The chemical problem here is a mixed surface. Phosphocarrier protein HPr, a bacterial protein that relays phosphate during sugar uptake, offers a site where greasy proline, alanine, leucine and isoleucine sit among lysines, glutamates and serines. A binder must cover the greasy parts without leaving the charged and polar ones unanswered. The structures and the verdicts on binding below are all computed predictions, with no laboratory affinity measurements behind them.

Target sequence: MHTVRLESRYGAADGLTPPIAAKIAECASKYKAHLSIVAGGRMTQIESLISVLSMDLRRGLPLTIVAEGPDAEAAAEDMRKLIEG
Starting binder, the first parent: SAELSIDELLERNKSLGPERMRKFQKQADDFNAAAPRMAPEEREATAQALRESMVRMYRRYRRELRRRLGGGEEEEEDQ

A model of the two together, with the target as the first chain:
């Protein structure tokens, strides 16, 4: 199993909004890897727009992107760019 | 109407195969489970974002399928 962890910070000035949450879920859906975000000591699997909205992401919040799967590195990098804005 | 329902978008996407349909259904199921607890304005904004995302994903999947099948000729032989 291939697992990638990337440290990041949430970049959007207005925090997490439904359009951004949709883009995060959409980004994850492009890959075979399973993506999760660890923030505030909680791990949230990116399964849907609703899963993403359950996170309290605000600008500057440190987080870890976790990707597991054959394309984990590409998935994690793509997600990091989206998360950081 | 201008606001295609999530159910109408799911129906349009069922030709994309069971794996992609399952991902779209998960999005719809999660929204439907969460919607009763949302304020009306939040629910509408979330529904709109979901509808727009499903359209973008549908177009991407159709484009990918078309590319794999050379413009859909393989599918037309079955018809």
């Amino acid at each position: 199993m291939h697992t990638v962890r990337l440290e990041s910070r949430y970049g959007a000035a207005d925090g997490l909004t439904p359009p951004i949450a949709a883009k995060i879920a959409e980004c994850a859906s492009k890959y075979k890897a399973h993506l999760s975000i660890v923030a505030g000591g909680r791990m949230t699997q990116i399964e849907s727009l609703i899963s993403v909205l359950s996170m309290d992401l605000r600008r500057g919040l440190p987080l870890t992107i976790v990707a597991e799967g054959p394309d984990a590195e590409a998935a994690a990098e793509d997600m990091r760019k989206l998360i950081e804005g | 109407s201008a606001e295609l329902s999530i159910d109408e978008l799911l129906e349009r996407n069922k030709s994309l195969g069971p794996e992609r349909m399952r991902k779209f259904q998960k999005q719809a199921d999660d929204f439907n489970a969460a919607a009763p607890r949302m304020a009306p304005e939040e629910r509408e904004a979330t529904a709109q974002a979901l509808r727009e995302s499903m359209v973008r994903m549908y177009r991407r999947y159709r484009r990918e399928l078309r590319r794999r099948l050379g413009g859909g000729e393989e599918e037309e032989e079955d018809q």

The binder meets the site with two helices. In the starting model, helix 2 faces the target's Glu47 to Ile50 stretch, with binder Lys26 pairing with Glu47 and Asp30 hydrogen-bonding to Ser48. Helix 3 runs along the target's Pro18 to Lys30 region, where binder Ala49 rests on the two prolines and Arg56 pairs with Glu26.

## Round 1: positions 42, 60 and 77

Problem: The mutations are Glu42Ala, Arg60Phe and Glu77Asp. Binder Arg60 hydrogen-bonds to target Ser29 and lies against target Lys30; Glu42 and Glu77 have no steady contact. Can an aromatic ring replace the arginine?

Solution: Together, the three are predicted to impair binding severely, and the parent stays. The model finds no reliable placement for the complex. Phenylalanine cannot make arginine's side-chain hydrogen bond, which may contribute, but the three changes are not separated.

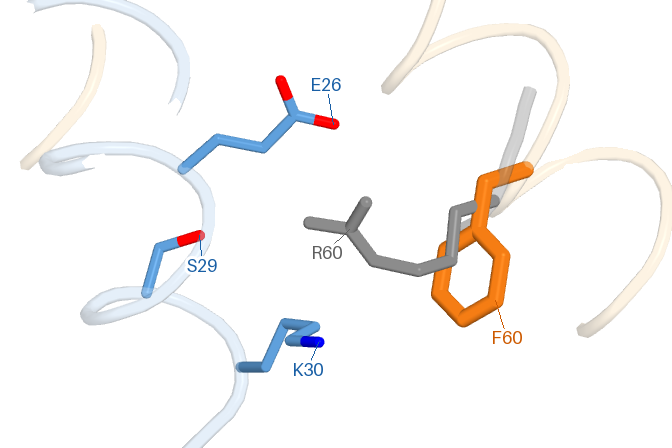
Arg60Phe laid onto the parent's pose, with the old side chain gray, the new one orange and target Glu26, Ser29 and Lys30 blue. Here and below, any dashes link polar atoms that lie close in one sampled model; the description keeps to bonds found in a majority of the models.

## Round 2: positions 46 and 49

Problem: Thr46Val and Ala49Asn are made together. Binder Thr46 lightly touches target Pro18, Leu49, Ile50 and Leu53, while Ala49 sits on Pro18 and Pro19. Does this corner tolerate a greasier 46 and a more polar 49?

Solution: The modelled interaction gets far weaker, so neither mutation is kept. No trustworthy pose emerges. A likely factor is asparagine's larger, polar side chain beside two prolines, though valine's share is unknown.

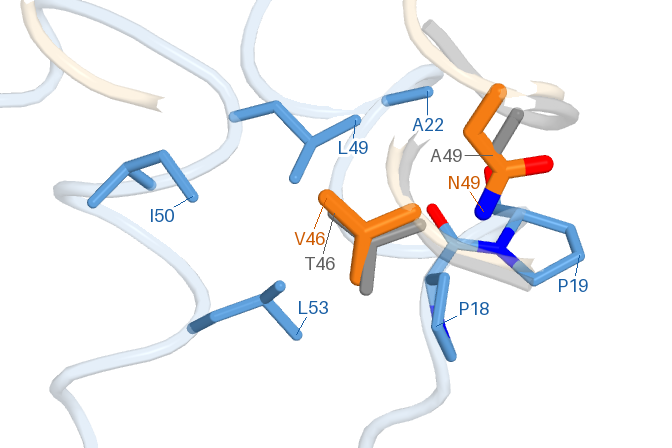
Thr46Val and Ala49Asn laid onto the parent's pose, near target Pro18, Pro19, Ala22, Leu49, Ile50 and Leu53.

## Round 3: positions 27, 31 and 50

Problem: Here come Gln27Thr, Phe31Tyr and Leu50Ala. Binder Gln27 touches target Ser48 and hydrogen-bonds to the backbone of Leu49; Phe31 covers Ile50; Leu50 only grazes Leu49. How much can be trimmed?

Solution: Binding is predicted to be impaired, plainly but not drastically, and the parent survives. Thr27 loses the hydrogen bond and merely brushes Ser48, Leu49 and Ile50. Tyr31 still covers Ile50, but the neighboring Ala34 loses its contact there. Threonine is shorter than glutamine, which probably explains the lost bond.

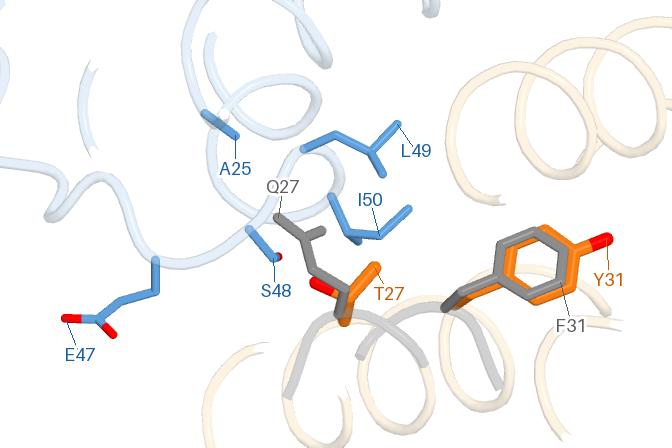
Gln27Thr and Phe31Tyr near target Ala25, Glu47, Ser48, Leu49 and Ile50.

## Round 4: positions 20 and 77

Problem: Arg20Leu swaps charge for grease, and Glu77Asp shortens an acid. Neither old residue steadily touches the target. Should the interface notice?

Solution: The prediction is essentially unchanged, and the parent is retained. The new side chains make no steady contact either, which fits the flat result.

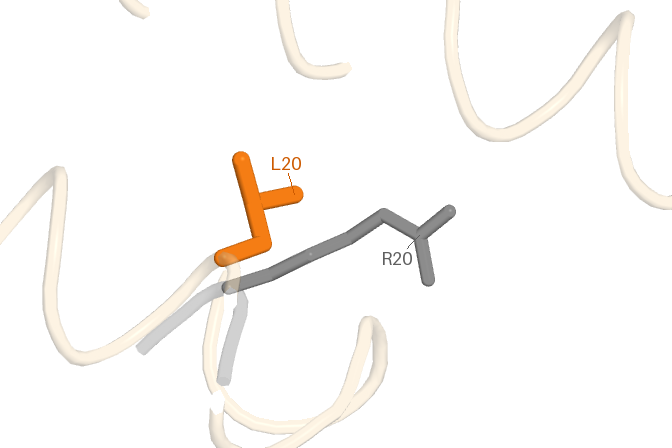
Arg20Leu, with no target residue close enough to be drawn.

## Round 5: positions 27 and 45

Problem: Gln27Thr returns, now with Ala45Ile. Gln27 has its contacts with target Ser48 and Leu49; binder Ala45 just grazes Pro18. Could a bulkier, greasy residue at 45 make up for the shorter one at 27?

Solution: It does not: the pair is predicted to impair binding severely, and both are dropped. The complex no longer has a dependable pose. Losing glutamine's reach may again matter, but isoleucine's part cannot be separated.

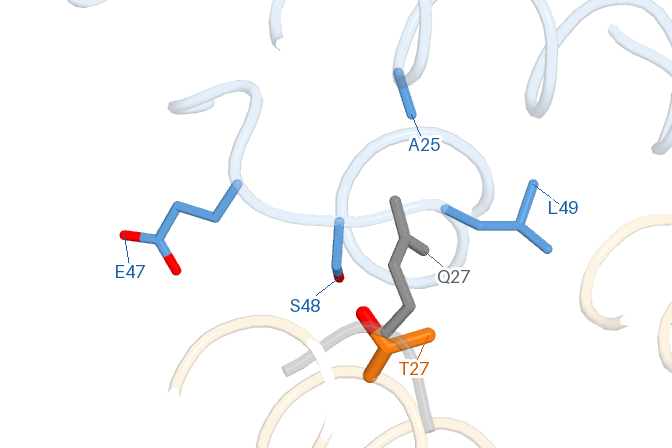
Gln27Thr near target Ala25, Glu47, Ser48 and Leu49.

## Round 6: positions 38 and 46

Problem: Met38Gln and Thr46Ser are both modest in size. Binder Met38 skims target Ile50, and Thr46 lightly meets Pro18, Leu49, Ile50 and Leu53. Do such faint contacts matter?

Solution: The modelled interaction gets much weaker, and the parent holds. The pose cannot be trusted. Both changes remove greasy surface near greasy target residues, a plausible but unproven cause.

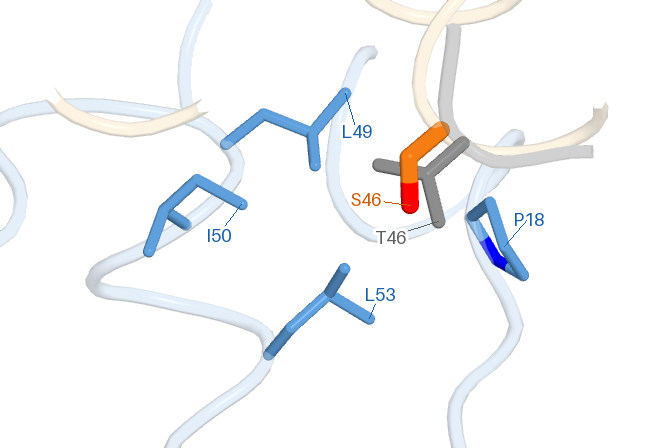
Thr46Ser laid onto the parent's pose, near target Pro18, Leu49, Ile50 and Leu53.

## Round 7: positions 27 and 57

Problem: Gln27Asn keeps the amide but shortens its arm; Met57His replaces a flexible greasy chain with a ring. Gln27 serves target Ser48 and Leu49, and binder Met57 rests against Glu26. Is the right chemical group enough?

Solution: Apparently not in this pairing, which is predicted to impair binding badly. The parent remains, since no convincing arrangement is found. Asparagine's shorter reach is one possible reason; histidine may be another.

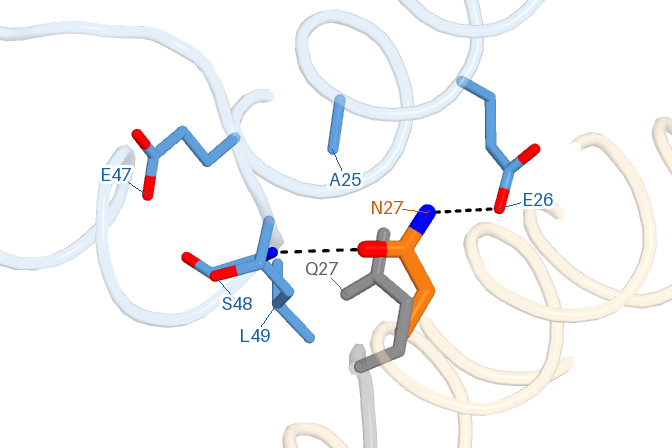
Gln27Asn near target Ala25, Glu26, Glu47, Ser48 and Leu49.

## Round 8: positions 50 and 56

Problem: Leu50Ile reshapes a greasy residue that grazes target Leu49. Arg56Lys keeps the positive charge where binder Arg56 pairs with target Glu26 and lies along Lys23, despite their like charges. Is charge all that counts?

Solution: Far weaker binding is predicted, and both mutations are discarded. The model yields no secure pose, so the fate of the salt bridge is unclear. The old contacts do not explain why such conservative changes cost so much.

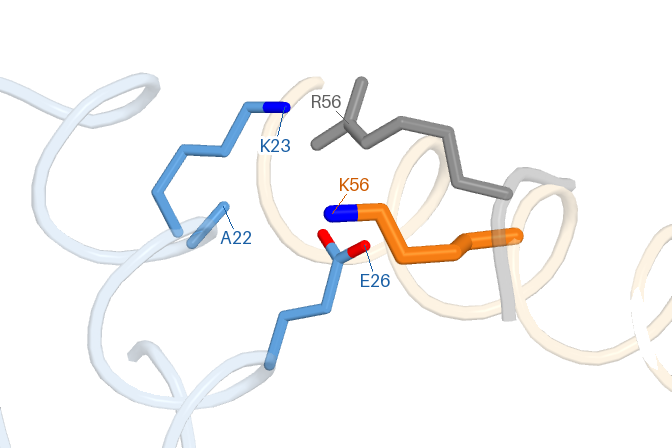
Arg56Lys laid onto the parent's pose, near target Ala22, Lys23 and Glu26.

## Round 9: positions 21, 45 and 55

Problem: Met21Gln, Ala45Glu and Val55Ile arrive together. Binder Met21 and Val55 have no steady target contact; Ala45 barely reaches Pro18. What might a longer, acidic side chain do at 45?

Solution: The trio is predicted to improve binding, and all three mutations carry forward into a new parent. Glu45 now rests firmly on Pro18, while Gln21 and Ile55 still touch nothing steadily. Glutamate's extra length probably helps it reach the proline, but the gain belongs to the set.

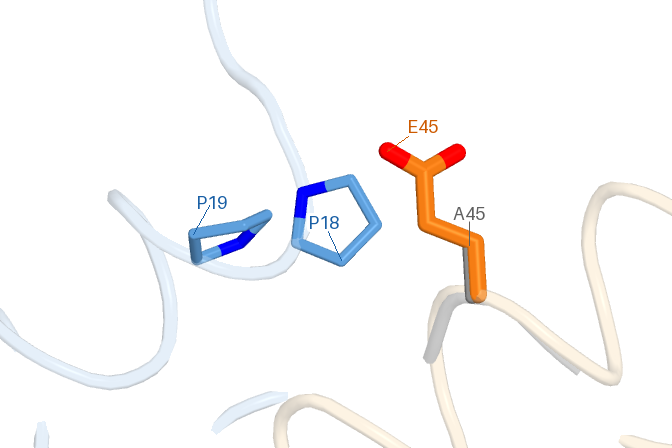
Ala45Glu near target Pro18 and Pro19.

## Round 10: positions 30 and 31

Problem: From the new parent, Asp30Phe and Phe31Met are tried. Binder Asp30 hydrogen-bonds to target Ser48 and touches Ile50, which Phe31 also covers. Would more grease at 30 suit this patch?

Solution: The modelled interaction weakens greatly, and the parent is unchanged. No believable pose results. Phenylalanine's side chain cannot hydrogen-bond to the serine, a likely part of the loss, though Met31 changes too.

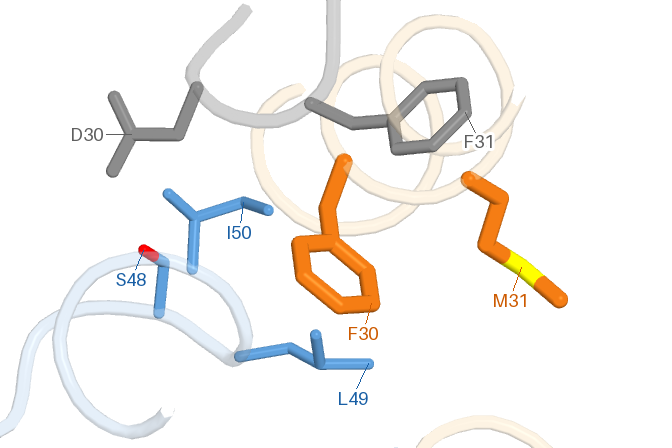
Asp30Phe and Phe31Met laid onto the parent's pose, near target Ser48, Leu49 and Ile50.

## Round 11: positions 45, 50 and 56

Problem: Glu45Lys reverses a charge beside target Pro18, Leu50Val trims a residue grazing Leu49, and Arg56Met removes the positive partner of Glu26. Can the site manage without that charge?

Solution: This set is predicted to impair binding severely, so the parent keeps its residues. The model cannot place the partners reliably. Methionine has no charge with which to form the salt bridge, the clearest likely loss among three changes.

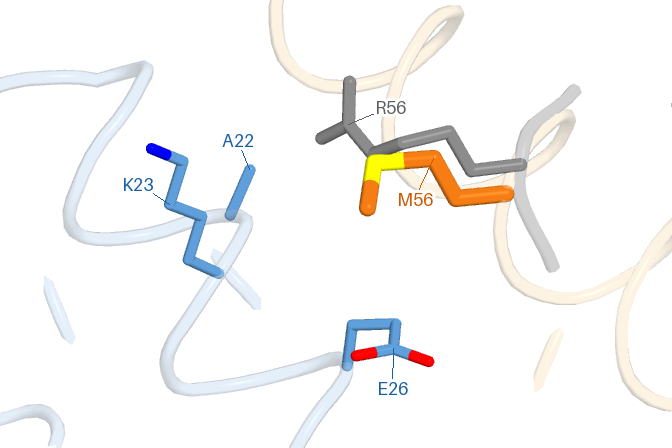
Arg56Met near target Ala22, Lys23 and Glu26.

## Round 12: positions 23 and 60

Problem: Lys23Gln and Arg60Tyr both remove positive charge. Binder Lys23 hydrogen-bonds to the backbone of target Ser29; Arg60 now lies on Lys30, like charge against like. Does easing that repulsion pay?

Solution: Not in this company: much weaker binding is expected, and the parent stands. A reliable pose is missing. Glutamine is shorter than lysine and may not keep the bond to Ser29, but tyrosine's effect is not isolated.

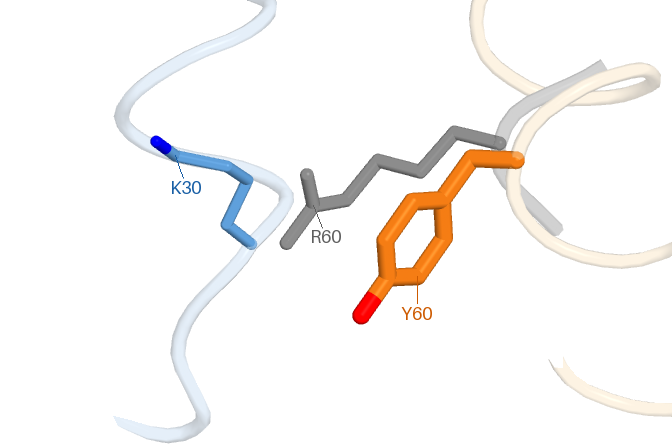
Arg60Tyr laid onto the parent's pose, near target Lys30.

## Round 13: positions 27 and 57

Problem: Gln27Asn is back, this time beside Met57Arg. The old residues meet target Ser48 and Leu49 at 27, and Glu26 at 57. Would an arginine facing that glutamate rescue the shorter amide?

Solution: Binding is still predicted to be far poorer, and the parent is kept. Yet Asn27 retains its contacts, including the hydrogen bond, and Arg57 still touches Glu26. The losses lie elsewhere: binder Lys26 leaves Glu47, Phe31 leaves Ile50, and Ala49 leaves Pro19. The contacts do not show what sets this off.

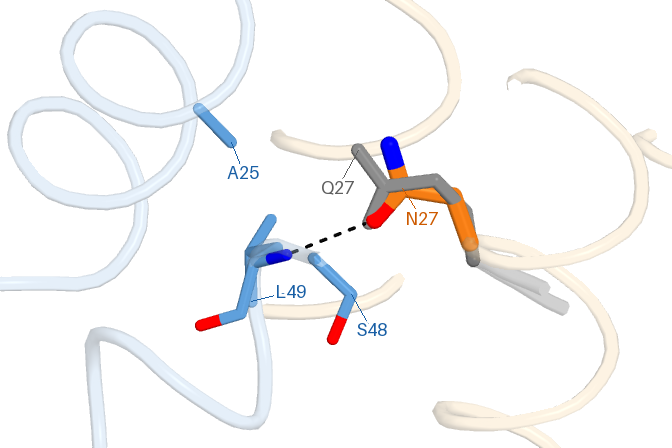
Gln27Asn near target Ala25, Ser48 and Leu49.

## Round 14: positions 49, 57 and 60

Problem: Ala49Tyr puts a large ring over target Pro18 and Pro19, Met57Ala shrinks the residue against Glu26, and Arg60Glu sets a negative charge near Lys30. Does attraction at 60 offset the rest?

Solution: Evidently not, as the modelled interaction becomes far weaker and the parent persists. No firm pose appears. Tyrosine is much bigger than alanine, so crowding at the prolines is a reasonable suspicion.

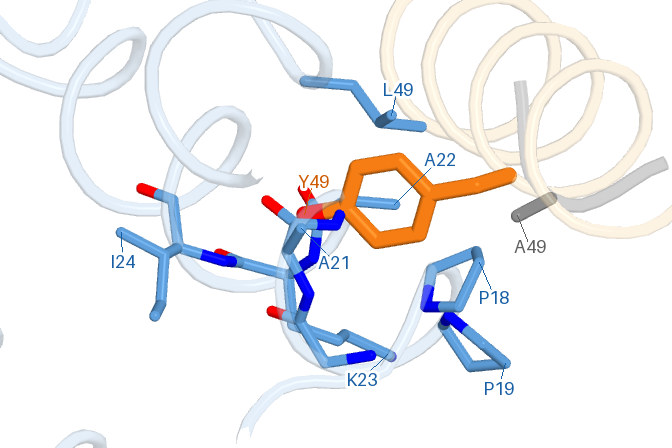
Ala49Tyr laid onto the parent's pose, near target Pro18, Pro19, Ile20, Ala21, Ala22, Lys23, Ile24 and Leu49.

## Round 15: positions 31 and 49

Problem: Phe31Leu and Ala49Leu keep both positions greasy. Binder Phe31 covers target Ile50, and Ala49 covers Pro18 and Pro19. Is greasiness itself sufficient?

Solution: The prediction says no, with binding strongly impaired and the parent untouched. The model offers no settled complex. Leucine is smaller than phenylalanine but larger than alanine, so size may be wrong at either position.

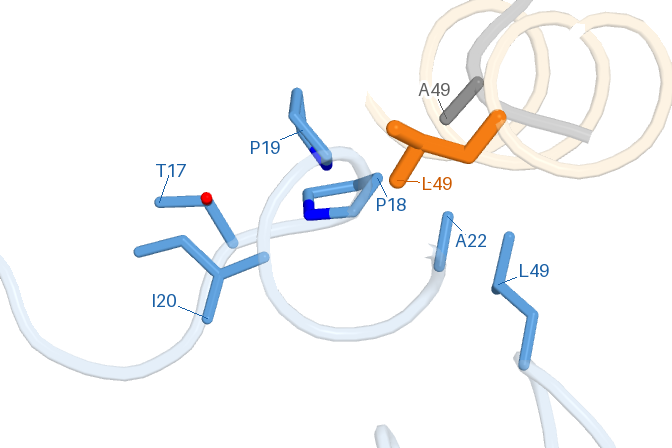
Ala49Leu laid onto the parent's pose, near target Thr17, Pro18, Pro19, Ile20, Ala22 and Leu49.

## Round 16: positions 30, 49 and 50

Problem: The mutations are Asp30Arg, Ala49Trp and Leu50Val. They alter the hydrogen bond to target Ser48, the contact with Pro18 and Pro19, and the light touch on Leu49. Can a tryptophan anchor the proline corner?

Solution: Binding is predicted to suffer badly, and nothing is carried forward. The pose is again uncertain. Tryptophan's bulk and arginine's reversed charge are both plausible causes.

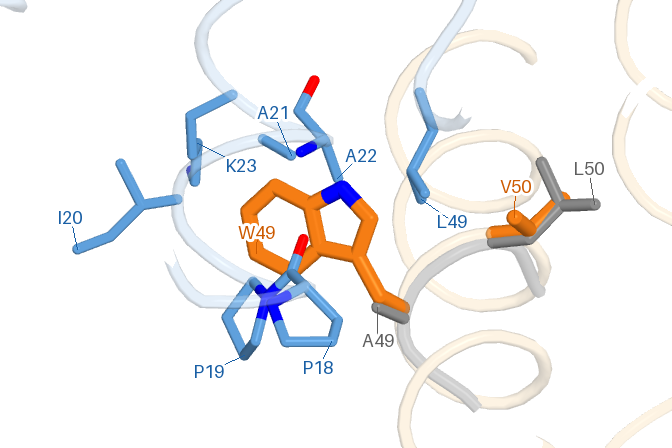
Ala49Trp and Leu50Val laid onto the parent's pose, near target Pro18, Pro19, Ile20, Ala21, Ala22, Lys23 and Leu49.

## Round 17: positions 23 and 30

Problem: Lys23Thr shortens the side chain bonded to the backbone of target Ser29. Asp30Lys reverses the charge where the aspartate hydrogen-bonds to Ser48 and touches Ile50. Can these polar contacts be rebuilt?

Solution: They are not recovered with any confidence; the modelled interaction drops sharply, and the parent stays put. Threonine is much shorter than lysine, which likely costs reach toward Ser29, while Lys30 may add its own penalty.

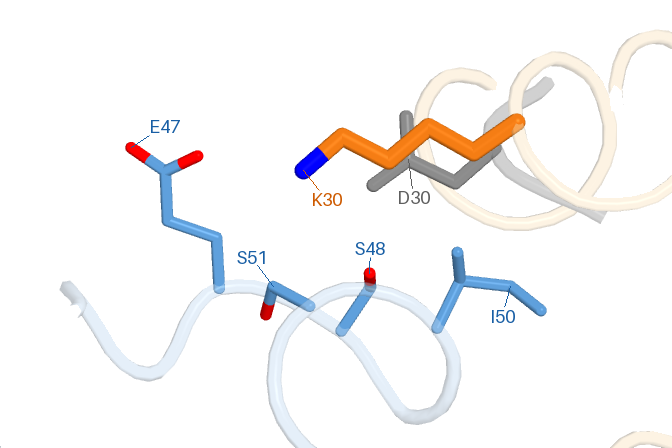
Asp30Lys laid onto the parent's pose, near target Glu47, Ser48, Ile50 and Ser51.

## Round 18: positions 32 and 60

Problem: Asn32Ser alters a residue without steady target contact. Arg60Phe reappears, now in the parent with Glu45, where Arg60 lies on target Lys30 despite their like charges. Does the ring fare differently here?

Solution: This pair is predicted to improve binding, and both mutations enter the parent. Phe60 keeps contact with Lys30, while Ser32 still touches nothing steadily. Removing the like charge probably helps, but Asn32Ser came along, and the same ring failed in other company in round 1.

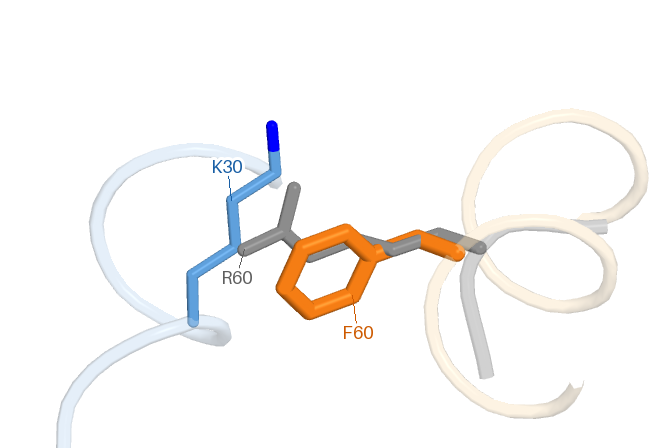
Arg60Phe near target Lys30.

## The resulting design

The overall best is the parent after round 18. It differs from the start by Met21Gln, Asn32Ser, Ala45Glu, Val55Ile and Arg60Phe, and its modelled interaction is far stronger than the starting design's.

Final binder: SAELSIDELLERNKSLGPERQRKFQKQADDFSAAAPRMAPEEREETAQALRESMIRMYRFYRRELRRRLGGGEEEEEDQ

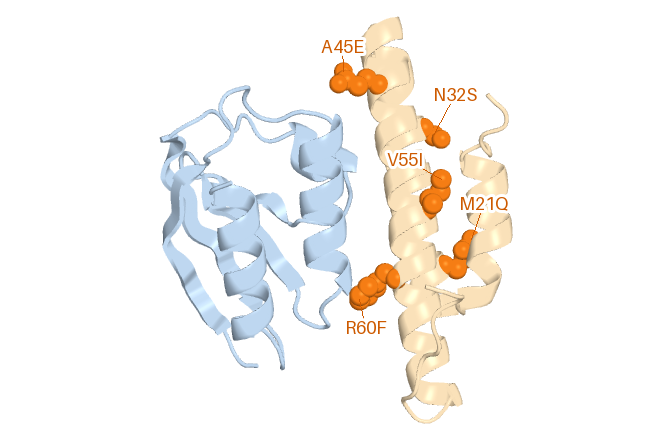
The whole final complex, with the target pale blue, the binder pale orange and side chains that differ from the start shown as orange spheres.

## What this target wants from a binder

On helix 2, the predictions favor keeping Lys23 for the backbone of target Ser29, Lys26 for Glu47, Gln27 for Ser48 and the backbone of Leu49, and Asp30 for Ser48. Phe31 and Ala34 cover Ile50. Every replacement tried at 23, 27, 30 or 31 accompanied a worse prediction, though always alongside other mutations.

On helix 3, they favor small Ala49 against Pro18 and Pro19: asparagine, leucine, tyrosine and tryptophan all appeared in failing sets. Glu45 and Thr46 add contact with Pro18. Arg56 looks valuable for pairing with Glu26, since neither lysine nor methionine succeeded there. Met57 touches Glu26 and Lys30, and Phe60 covers Lys30 without adding a like charge. Ser53 and Tyr61, never varied, hydrogen-bond to Glu26 and Ser29.

The predictions therefore advise against bulk at 49, lost reach at 23 or 27, and a greasy or positive residue at 30. Because helpful and harmful mutations came in groups, these remain cautious preferences, best tested one change at a time.